User: What surface does this nanobody cover on its target, a winged helix-turn-helix domain-containing protein from Cyanophyceae?

Target: MAGVYKIEISESEAKLKELLRKEKTGSGKERIQVLYLLKTKKAKTVTEAAEMLGRNRVTVQDWLGKYRQGGLEKLLSKKVSTGRPRKVPQWAEKALEKR

Starting nanobody: QVQLVESGGGVVQPGRSLRLSCAASGFTFSHYMMGWYRQAPGKQRELVASIGPLPGLTNYADSVKGRFTISRDNSKNTMYLQMNSLKPEDTAVYYCAKVRNRDTGEATYWGQGTQVTVSS

A model of the two together, with the target as the first chain:
């Protein structure tokens, strides 16, 4: 089935497990856990992965957007807050529309 | 049918410890973020601790950080809250819940609650 929305996760399940073991921050662990859940098919959709982690689907979609843009380096960048700004910038609203 | 059943509440003196348990059934417990919430009289229910489906994802409210420890045993479909150095301010009904959105505190399923009272 050709999906309209598809994430290619290049890291293997084994690599993602290794990254989870080594990651020291809760934020980094959570973002890698999204990839792990999707790679292993424990979560079949972004919505399901968000549900499993108790997160808003939009937040998880933002993370996957960064992963698609620049892999693990972009996904795990320190400068990016996962918080929702009190006023959502236009670029963030467009990312939200991708859900 | 989803059930969440808390146990382990009671009346204790300040400085003492209690351990709460939550037995879960009716859903795939191991897949979801679970949490302990509490509600003191006249106050809104608050998320005090949460634990993710994979190791290493725990969060605590500032008021309990360092004193409470959340854990889970997926083979027993059970979540725990170890509450050390209890204070009168910890007096509340404690609820086990399947967390839907930990940013807003929304939950999908709730237990019936267990009373914890900390008083001299």
């Amino acid at each position: 089935m050709a999906g309209v929305y598809k994430i290619e996760i290049s890291e293997s399940e084994a690599k993602l497990k290794e990254l989870l073991r080594k990651e020291k921050t809760g934020s980094g662990k959570e973002r890698i856990q999204v990839l792990y859940l999707l790679k292993t098919k424990k979560a079949k959709t972004v919505t399901e992965a968000a549900e499993m982690l108790g997160r808003n689907r939009v937040t998880v979609q933002d993370w996957l957007g960064k992963y698609r843009q620049g892999g693990l380096e972009k996904l795990l960048s320190k400068k990016v807050s996962t918080g929702r700004p009190r006023k959502v910038p236009q670029w963030a609203e467009k990312a939200l529309e991708k859900r | 049918q989803v059930q969440l059943v808390e146990s382990g509440g009671g009346v204790v003196q300040p400085g003492r410890s209690l351990r709460l348990s939550c037995a879960a059934s009716g859903f795939t417990f191991s897949h979801y973020m679970m949490g302990w919430y509490r509600q003191a009289p006249g106050k809104q229910r608050e998320l005090v601790a949460s634990i993710g489906p994979l190791p290493g994802l725990t969060n605590y409210a500032d008021s309990v950080k360092g004193r409470f420890t959340i854990s889970r045993d997926n083979s027993k479909n059970t979540m725990y809250l170890q509450m050390n150095s209890l204070k009168p301010e910890d007096t509340a009904v404690y609820y086990c819940a399947k967390v839907r959105n930990r940013d807003t505190g929304e939950a999908t399923y709730w237990g019936q609650g267990t009373q914890v009272t900390v008083s001299s």

Advisor: It covers a mostly helical patch and an adjoining loop, where target Met52 and Leu53 offer hydrophobic surface among the charged Glu30, Glu51 and Arg55. Every structure and outcome here reflects a computed view of the interface, with nothing measured in a lab. Numbering is sequential along each chain, not by an antibody scheme, and mutations are always in the binder. The starting nanobody is the current lead until a design beats it.

User: In CDR2, binder Leu57 rests against target Glu30 and Gln33. Does p.Leu57Thr gain or lose affinity?

Advisor: It is predicted to lose affinity. No reliable binding pose emerges, so I can only infer that the shorter, more polar threonine covers that surface less well.

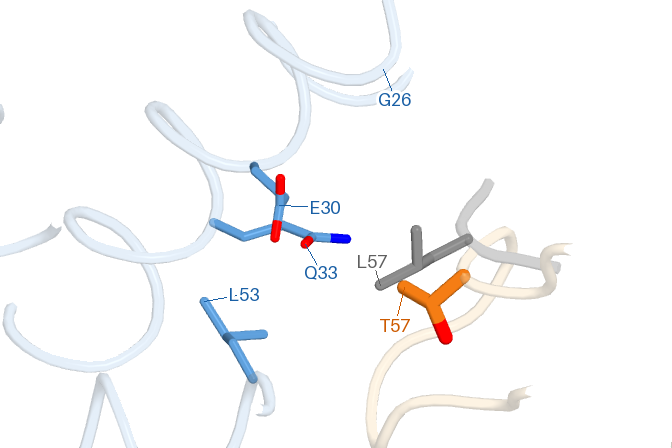
The p.Leu57Thr site, with the old side chain gray, the new one orange, and target Gly26, Glu30, Gln33 and Leu53 blue. Only one of the repeated predictions is pictured each time, with dashes for its possible hydrogen bonds; a bond that most other predictions lack is treated as absent in the text.

User: Binder Met33 touches target Leu53 and pairs backbones with target Met52. Binder Pro55 hydrogen-bonds through its backbone to target Gln33, and binder Gly56 grazes target Lys29. Would dropping the combination of p.Met33Asn, p.Pro55Tyr and p.Gly56Val mean missing a better binder?

Advisor: No, drop it; predicted binding declines. Its placement is uncertain, and the three effects cannot be separated.

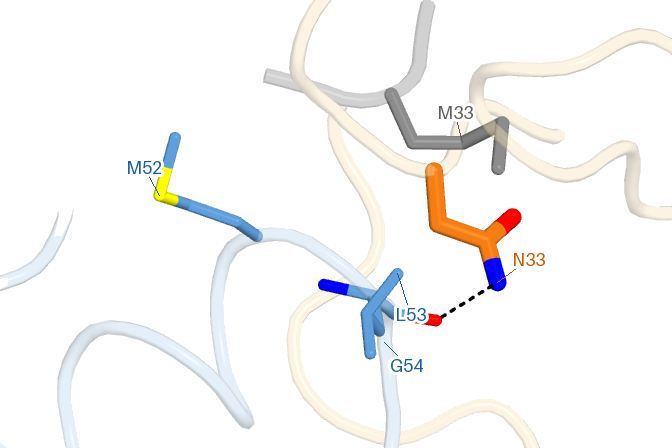
The p.Met33Asn site with target Met52, Leu53 and Gly54.

User: Binder Pro53 sits against target Leu53. How does p.Pro53Val fare?

Advisor: It fares worse in the prediction, with no dependable pose. Proline's ring may hold CDR2 in a shape that valine cannot maintain.

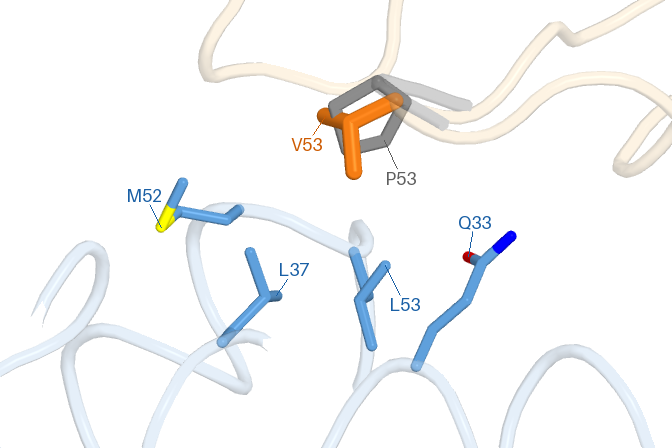
The p.Pro53Val variant laid onto the earlier pose, with target Gln33, Leu37, Met52 and Leu53.

User: Does p.Met33Ala alone, trimming the side chain that meets target Leu53, raise or lower affinity?

Advisor: It lowers expected affinity, and the binder cannot be placed with confidence. Alanine can still make backbone hydrogen bonds, so methionine's long hydrophobic side chain probably matters.

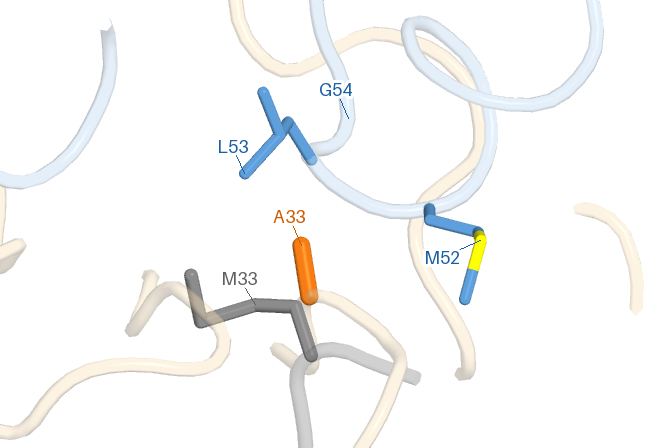
The p.Met33Ala site with target Met52, Leu53 and Gly54.

User: In CDR1, binder His31 touches target Met52. I'm tempted to skip p.His31Leu. Would I miss a better binder?

Advisor: Yes, keep it; it is predicted to bind better and becomes the current lead. Leu31 contacts target Lys42 as well as Met52, although binder Leu54 loses target Tyr36. Leucine plausibly suits the methionine and the hydrocarbon stem of the lysine.

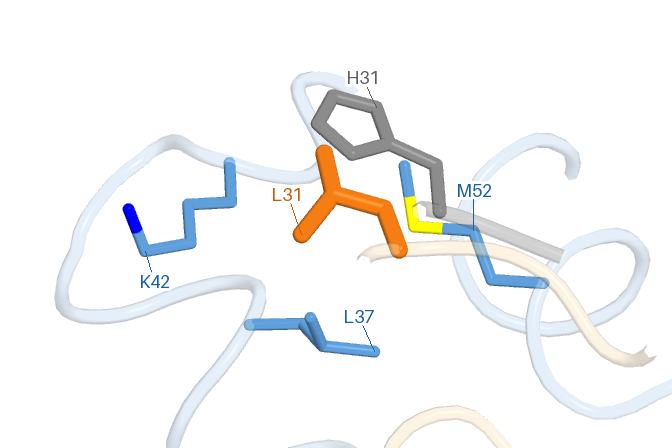
The p.His31Leu site with target Leu37, Lys42 and Met52.

User: In CDR3, binder Arg100 only brushes target Glu51, Gly54 and Arg55. How does p.Arg100Leu compare with the current lead?

Advisor: It is modelled as worse. Leu100 just skims target Gly54 and Arg55, and the pose shifts, adding CDR2 contacts with target Gln33, Tyr36 and Met52. These contacts do not explain the decline.

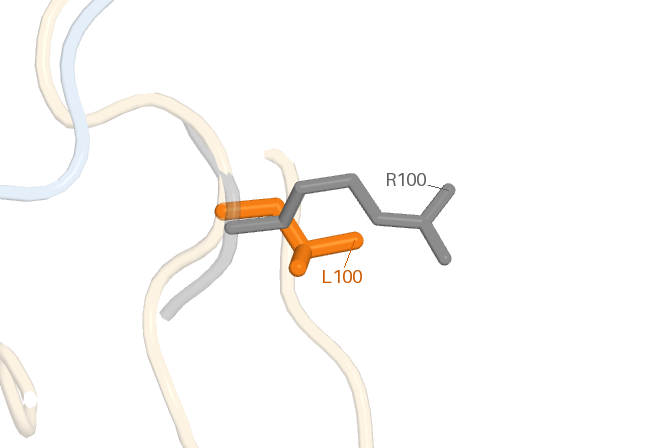
The p.Arg100Leu site, with the old binder laid onto the new pose and no target residue near enough to draw.

User: Binder Asp103 forms a salt bridge with target Arg55. Does p.Asp103Glu gain or lose affinity?

Advisor: Neither, by the prediction, so the lead stands. Glutamate makes the same bridge, and its extra length appears to add little.

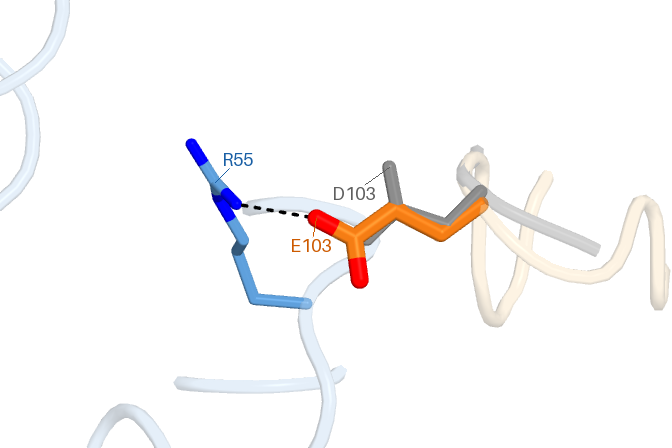
The p.Asp103Glu site with target Arg55.

User: Binder Tyr32 lies against target Glu51 and Met52. One design combines p.Tyr32Trp with p.Arg100Ser and p.Asp103Tyr, also replacing that lightly engaged arginine and the bridging aspartate. Would omitting it cost me a better binder?

Advisor: Yes; it is predicted to bind far better, and all three mutations enter the current lead. Trp32 additionally reaches target Glu48, Ser100 meets target Glu51, and Tyr103 both lies against and hydrogen-bonds to target Arg55. Binder Leu54 also picks up target Glu30. Broader aromatic surfaces may help, but this design alone cannot assign the credit.

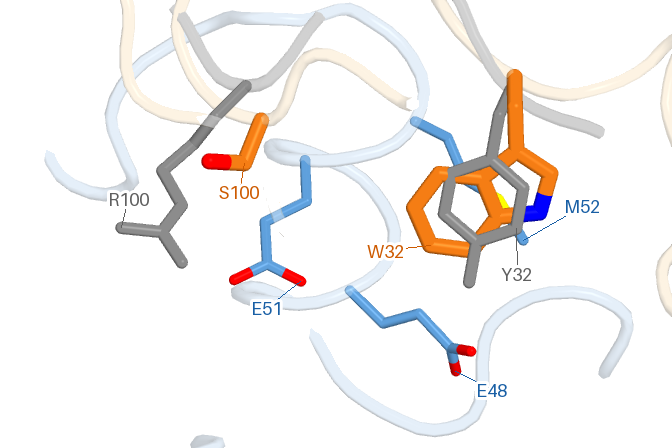
The p.Tyr32Trp and p.Arg100Ser sites with target Glu48, Glu51 and Met52.

User: Binder Trp32 now spans target Glu48, Glu51 and Met52. How does reverting it alone, p.Trp32Tyr, fare?

Advisor: It fares far worse in the prediction. Tyrosine misses target Glu48, and binder Leu54, Ser100 and Arg102 each lose a contact, though binder Lys98 gains a salt bridge to target Glu51. This isolates tryptophan's value, probably because its larger ring system covers more of the helix.

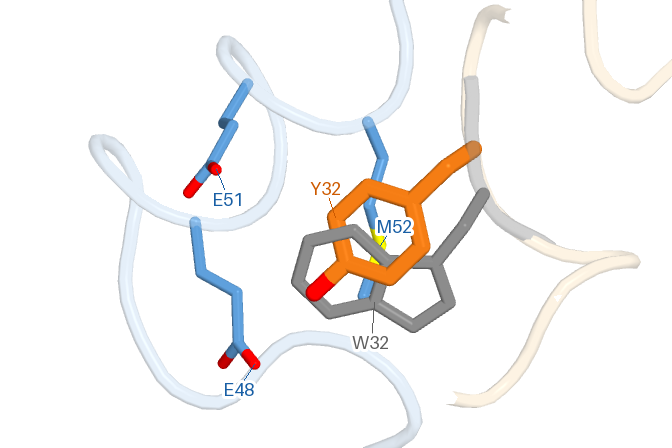
The p.Trp32Tyr site with target Glu48, Glu51 and Met52.

User: In the current lead, binder Leu31 nestles among target Leu37, Lys42 and Met52. Would I miss an improvement by dropping p.Leu31Ile?

Advisor: No; computed binding falls sharply, with no trustworthy pose. The two residues share size and hydrophobicity, so isoleucine's branching next to the backbone may fit poorly here.

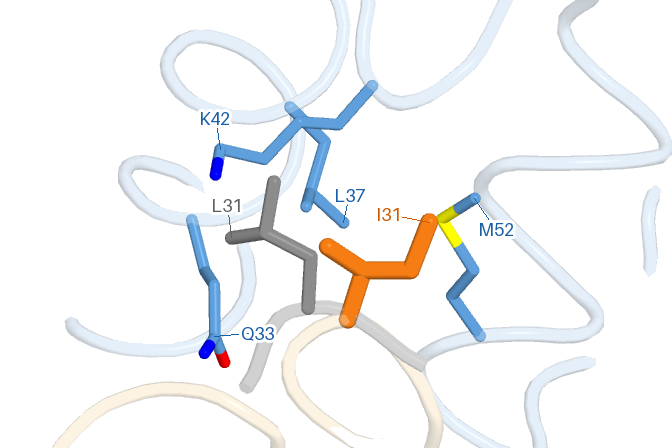
The p.Leu31Ile site with target Gln33, Leu37, Lys42 and Met52.

User: Binder Leu54 touches target Lys29, Glu30 and Gln33, and binder Leu57 touches target Glu30. How do p.Leu54Ile and p.Leu57Ser fare together with p.Trp32Tyr, at the position spanning target Glu48 to Met52?

Advisor: The design is predicted to fare worse. In a shifted pose, Tyr32 keeps only target Met52, Ile54 loses target Glu30, and Ser57 has no consistent partner. Reduced packing is a likely cause, though no single mutation can take the blame.

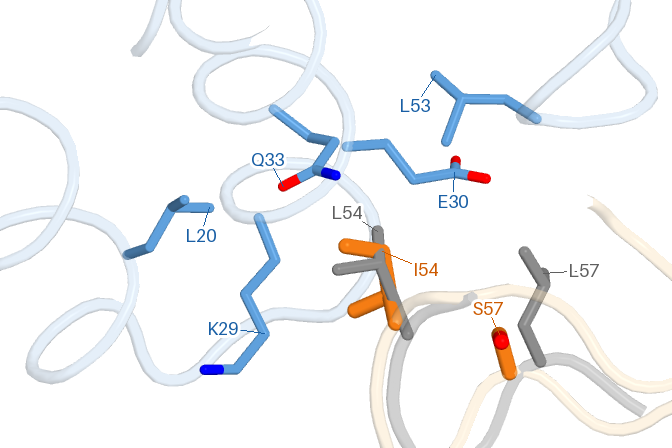
The p.Leu54Ile and p.Leu57Ser sites with target Leu20, Lys29, Glu30, Gln33 and Leu53.

User: Binder Arg102 forms a salt bridge with target Glu30, hydrogen-bonds to the backbone of target Leu53 and pairs backbones with target Gly54, near the like-charged target Arg55. Does p.Arg102Pro gain or lose affinity?

Advisor: It loses a great deal of predicted affinity. Pro102 holds no stable contact, the pose moves, and binder Met33 and Ser100 lose packing. Proline lacks both the charge and a backbone NH, and it may also distort the loop.

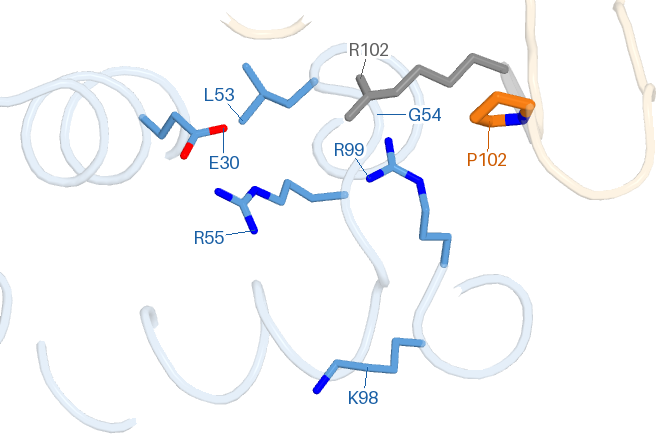
The p.Arg102Pro site with target residues including Glu30, Leu53, Gly54 and Arg55.

User: Binder Pro55 has no lasting target contact in the current lead. If I leave out p.Pro55Val, do I miss a better binder?

Advisor: Yes, keep it; modelled binding improves, making this the current lead. Val55 touches target Leu20, and its backbone hydrogen-bonds to target Gln33. Binder Leu54 trades target Lys29 and Glu30 for Tyr36 and Leu37, binder Pro53 gains target Met52, and binder Ser100 loses its packing against target Glu51. Valine may let CDR2 settle onto more hydrophobic surface.

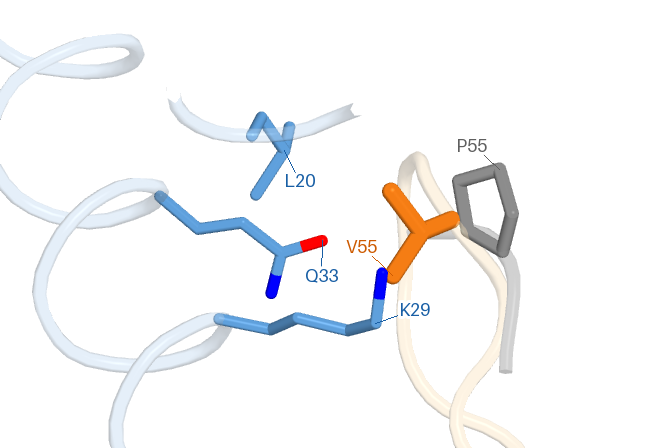
The p.Pro55Val site, with the old binder laid onto the new pose, beside target Leu20, Lys29 and Gln33.

User: With binder Leu54 now against target Gln33, Tyr36 and Leu37, how does p.Leu54Trp fare?

Advisor: Far worse, according to the prediction. Trp54 retains only target Gln33, and neighbouring contacts go too, including binder Val55's hydrogen bond. The rings are probably too bulky for this spot.

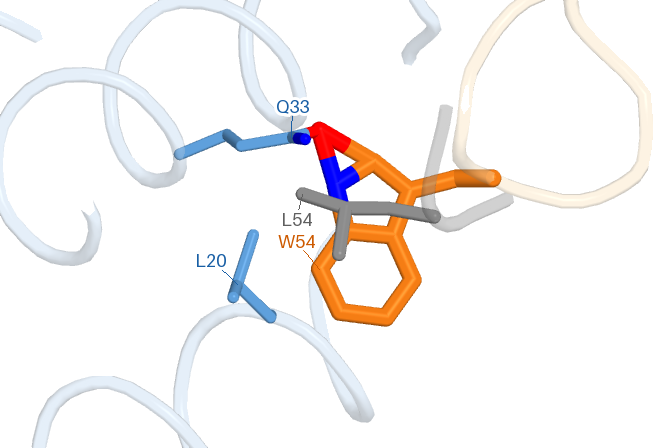
The p.Leu54Trp site, with the old binder laid onto the new pose, beside target Leu20 and Gln33.

User: Does p.Leu54Gly, removing that same side chain altogether, gain or lose affinity?

Advisor: Expected affinity drops steeply. Gly54 hardly reaches target Gln33, the pose shifts, and binder Val55 again loses its hydrogen bond. Glycine likely leaves a gap and loosens the loop.

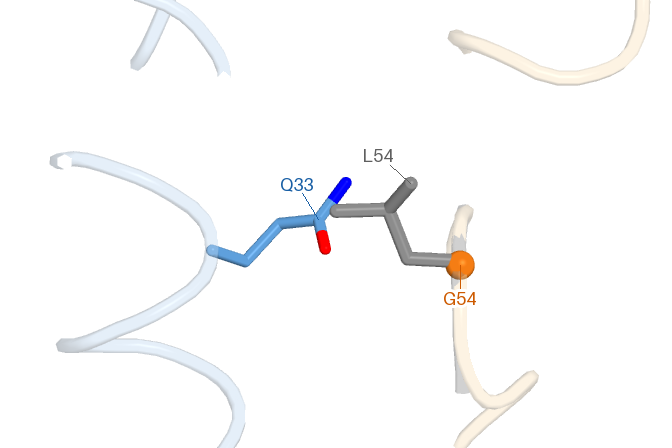
The p.Leu54Gly site, with the old binder laid onto the new pose, beside target Gln33.

User: I'm inclined to discard p.Leu54Thr, which swaps that leucine for a small polar residue. Would I lose a better binder?

Advisor: No, discard it; predicted binding is far weaker. Thr54 hydrogen-bonds to target Gln33 but gives up target Tyr36 and Leu37, while binder Pro53, Val55 and Leu57 each lose a contact. One new polar bond apparently cannot replace leucine's hydrophobic fit.

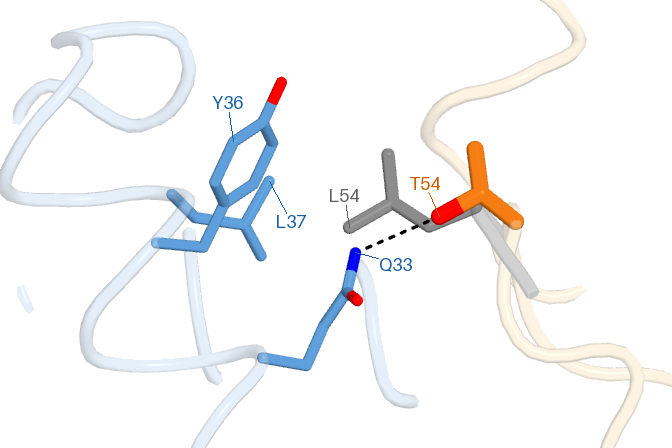
The p.Leu54Thr site with target Gln33, Tyr36 and Leu37.

User: Binder Trp32 still covers target Glu48, Glu51 and Met52. Binder Ser100 skims the surface around target Glu51, and binder Arg102 pairs backbones with target Gly54. How does combining p.Trp32Tyr, p.Ser100Leu and p.Arg102Ile fare?

Advisor: It is computed to fare worse. Tyr32 loses target Glu48, and Leu100 makes only glancing contact. Ile102 keeps the backbone pairing and touches target Arg55, while a shifted pose brings it and binder Leu47 to target Trp91. Losing Trp32 may outweigh those additions, but the effects are entangled.

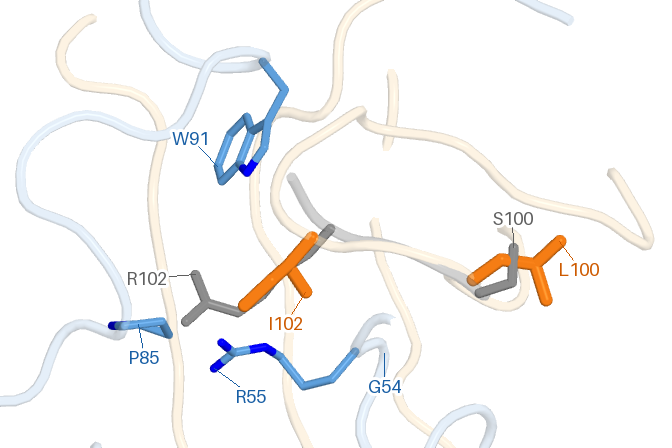
The p.Arg102Ile and p.Ser100Leu sites, with the old binder laid onto the new pose, beside target Gly54, Arg55, Pro85 and Trp91.

User: Binder Leu57 now rests on target Gly26 and Lys29, while binder Val99 and Ser100 both graze target Glu51 and Gly54. Do p.Leu57Ile, p.Val99Ile and p.Ser100Leu together raise or lower affinity?

Advisor: They lower predicted affinity. Ile57 keeps the same partners, Ile99 brushes target Glu51, and Leu100 presses against it. The contacts offer no clear explanation.

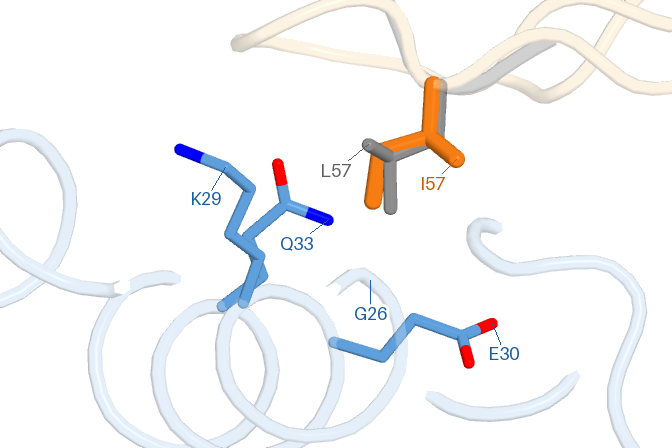
The p.Leu57Ile site with target Gly26, Lys29, Glu30 and Gln33.

User: Binder Asn101 lightly touches target Gly54 and Asn56, binder Arg102 bonds to target Gly54, and binder Tyr103 holds target Arg55. Does combining p.Asn101Leu, p.Arg102Ile and p.Tyr103Lys gain or lose affinity?

Advisor: A large loss is predicted, with a different pose. Leu101 meets target Glu51 and Trp91, Ile102's backbone bonds to that glutamate, and Lys103 scarcely reaches it. Lysine may be repelled by target Arg55, though this design does not isolate that effect.

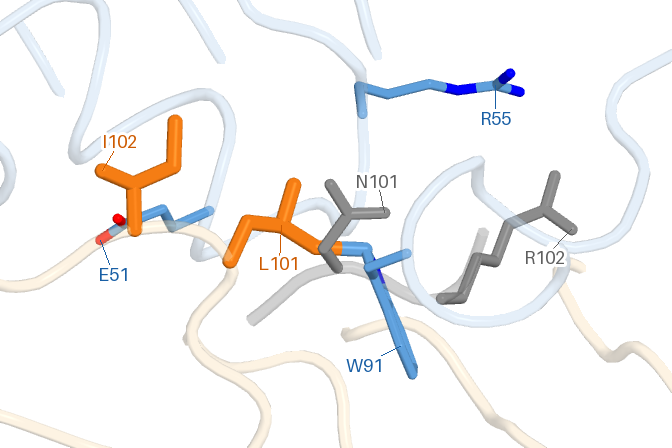
The p.Arg102Ile and p.Asn101Leu sites, with the old binder laid onto the new pose, beside target Glu51, Arg55 and Trp91.

User: Which design ranks highest overall?

Advisor: The one carrying p.His31Leu, p.Tyr32Trp, p.Pro55Val, p.Arg100Ser and p.Asp103Tyr. It is predicted to bind far better than the start, with a confidently modelled interface.

Its sequence: QVQLVESGGGVVQPGRSLRLSCAASGFTFSLWMMGWYRQAPGKQRELVASIGPLVGLTNYADSVKGRFTISRDNSKNTMYLQMNSLKPEDTAVYYCAKVSNRYTGEATYWGQGTQVTVSS

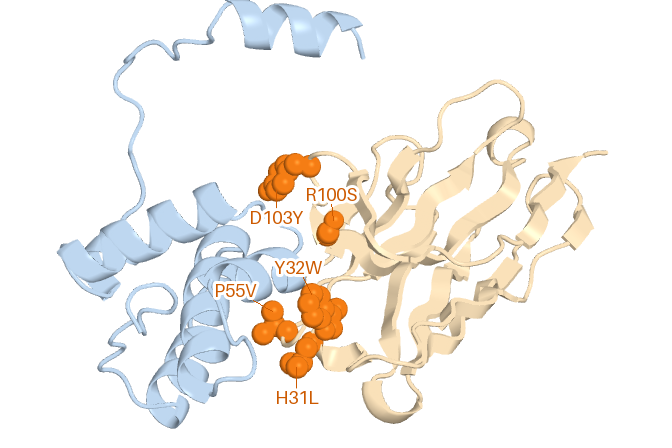
The whole final complex, with the target pale blue, the binder pale orange and side chains that differ from the start as orange spheres.

User: What does this target want from a binder?

Advisor: The predictions favor closely fitted hydrophobic side chains around target Met52 and Leu53. In CDR1, that means leucine at 31, tryptophan at 32 reaching target Glu48, and methionine at 33, whose backbone pairs with target Met52. In CDR2, they favor proline at 53, leucine at 54 against target Gln33, Tyr36 and Leu37, valine at 55 beside target Leu20, and leucine at 57.

In CDR3, the favored design pairs the backbone of Arg102 with target Gly54 and lays Tyr103 against target Arg55, although neither binder Tyr103 nor Ser100 is assessed alone.

The predictions argue against isoleucine at binder position 31, shrinking 32 or 33, valine at 53, a bulky, tiny or polar replacement at 54, threonine at 57, leucine at 100 and proline at 102. Shape appears to matter as much as hydrophobicity, and extra contacts do not always bring better predicted binding.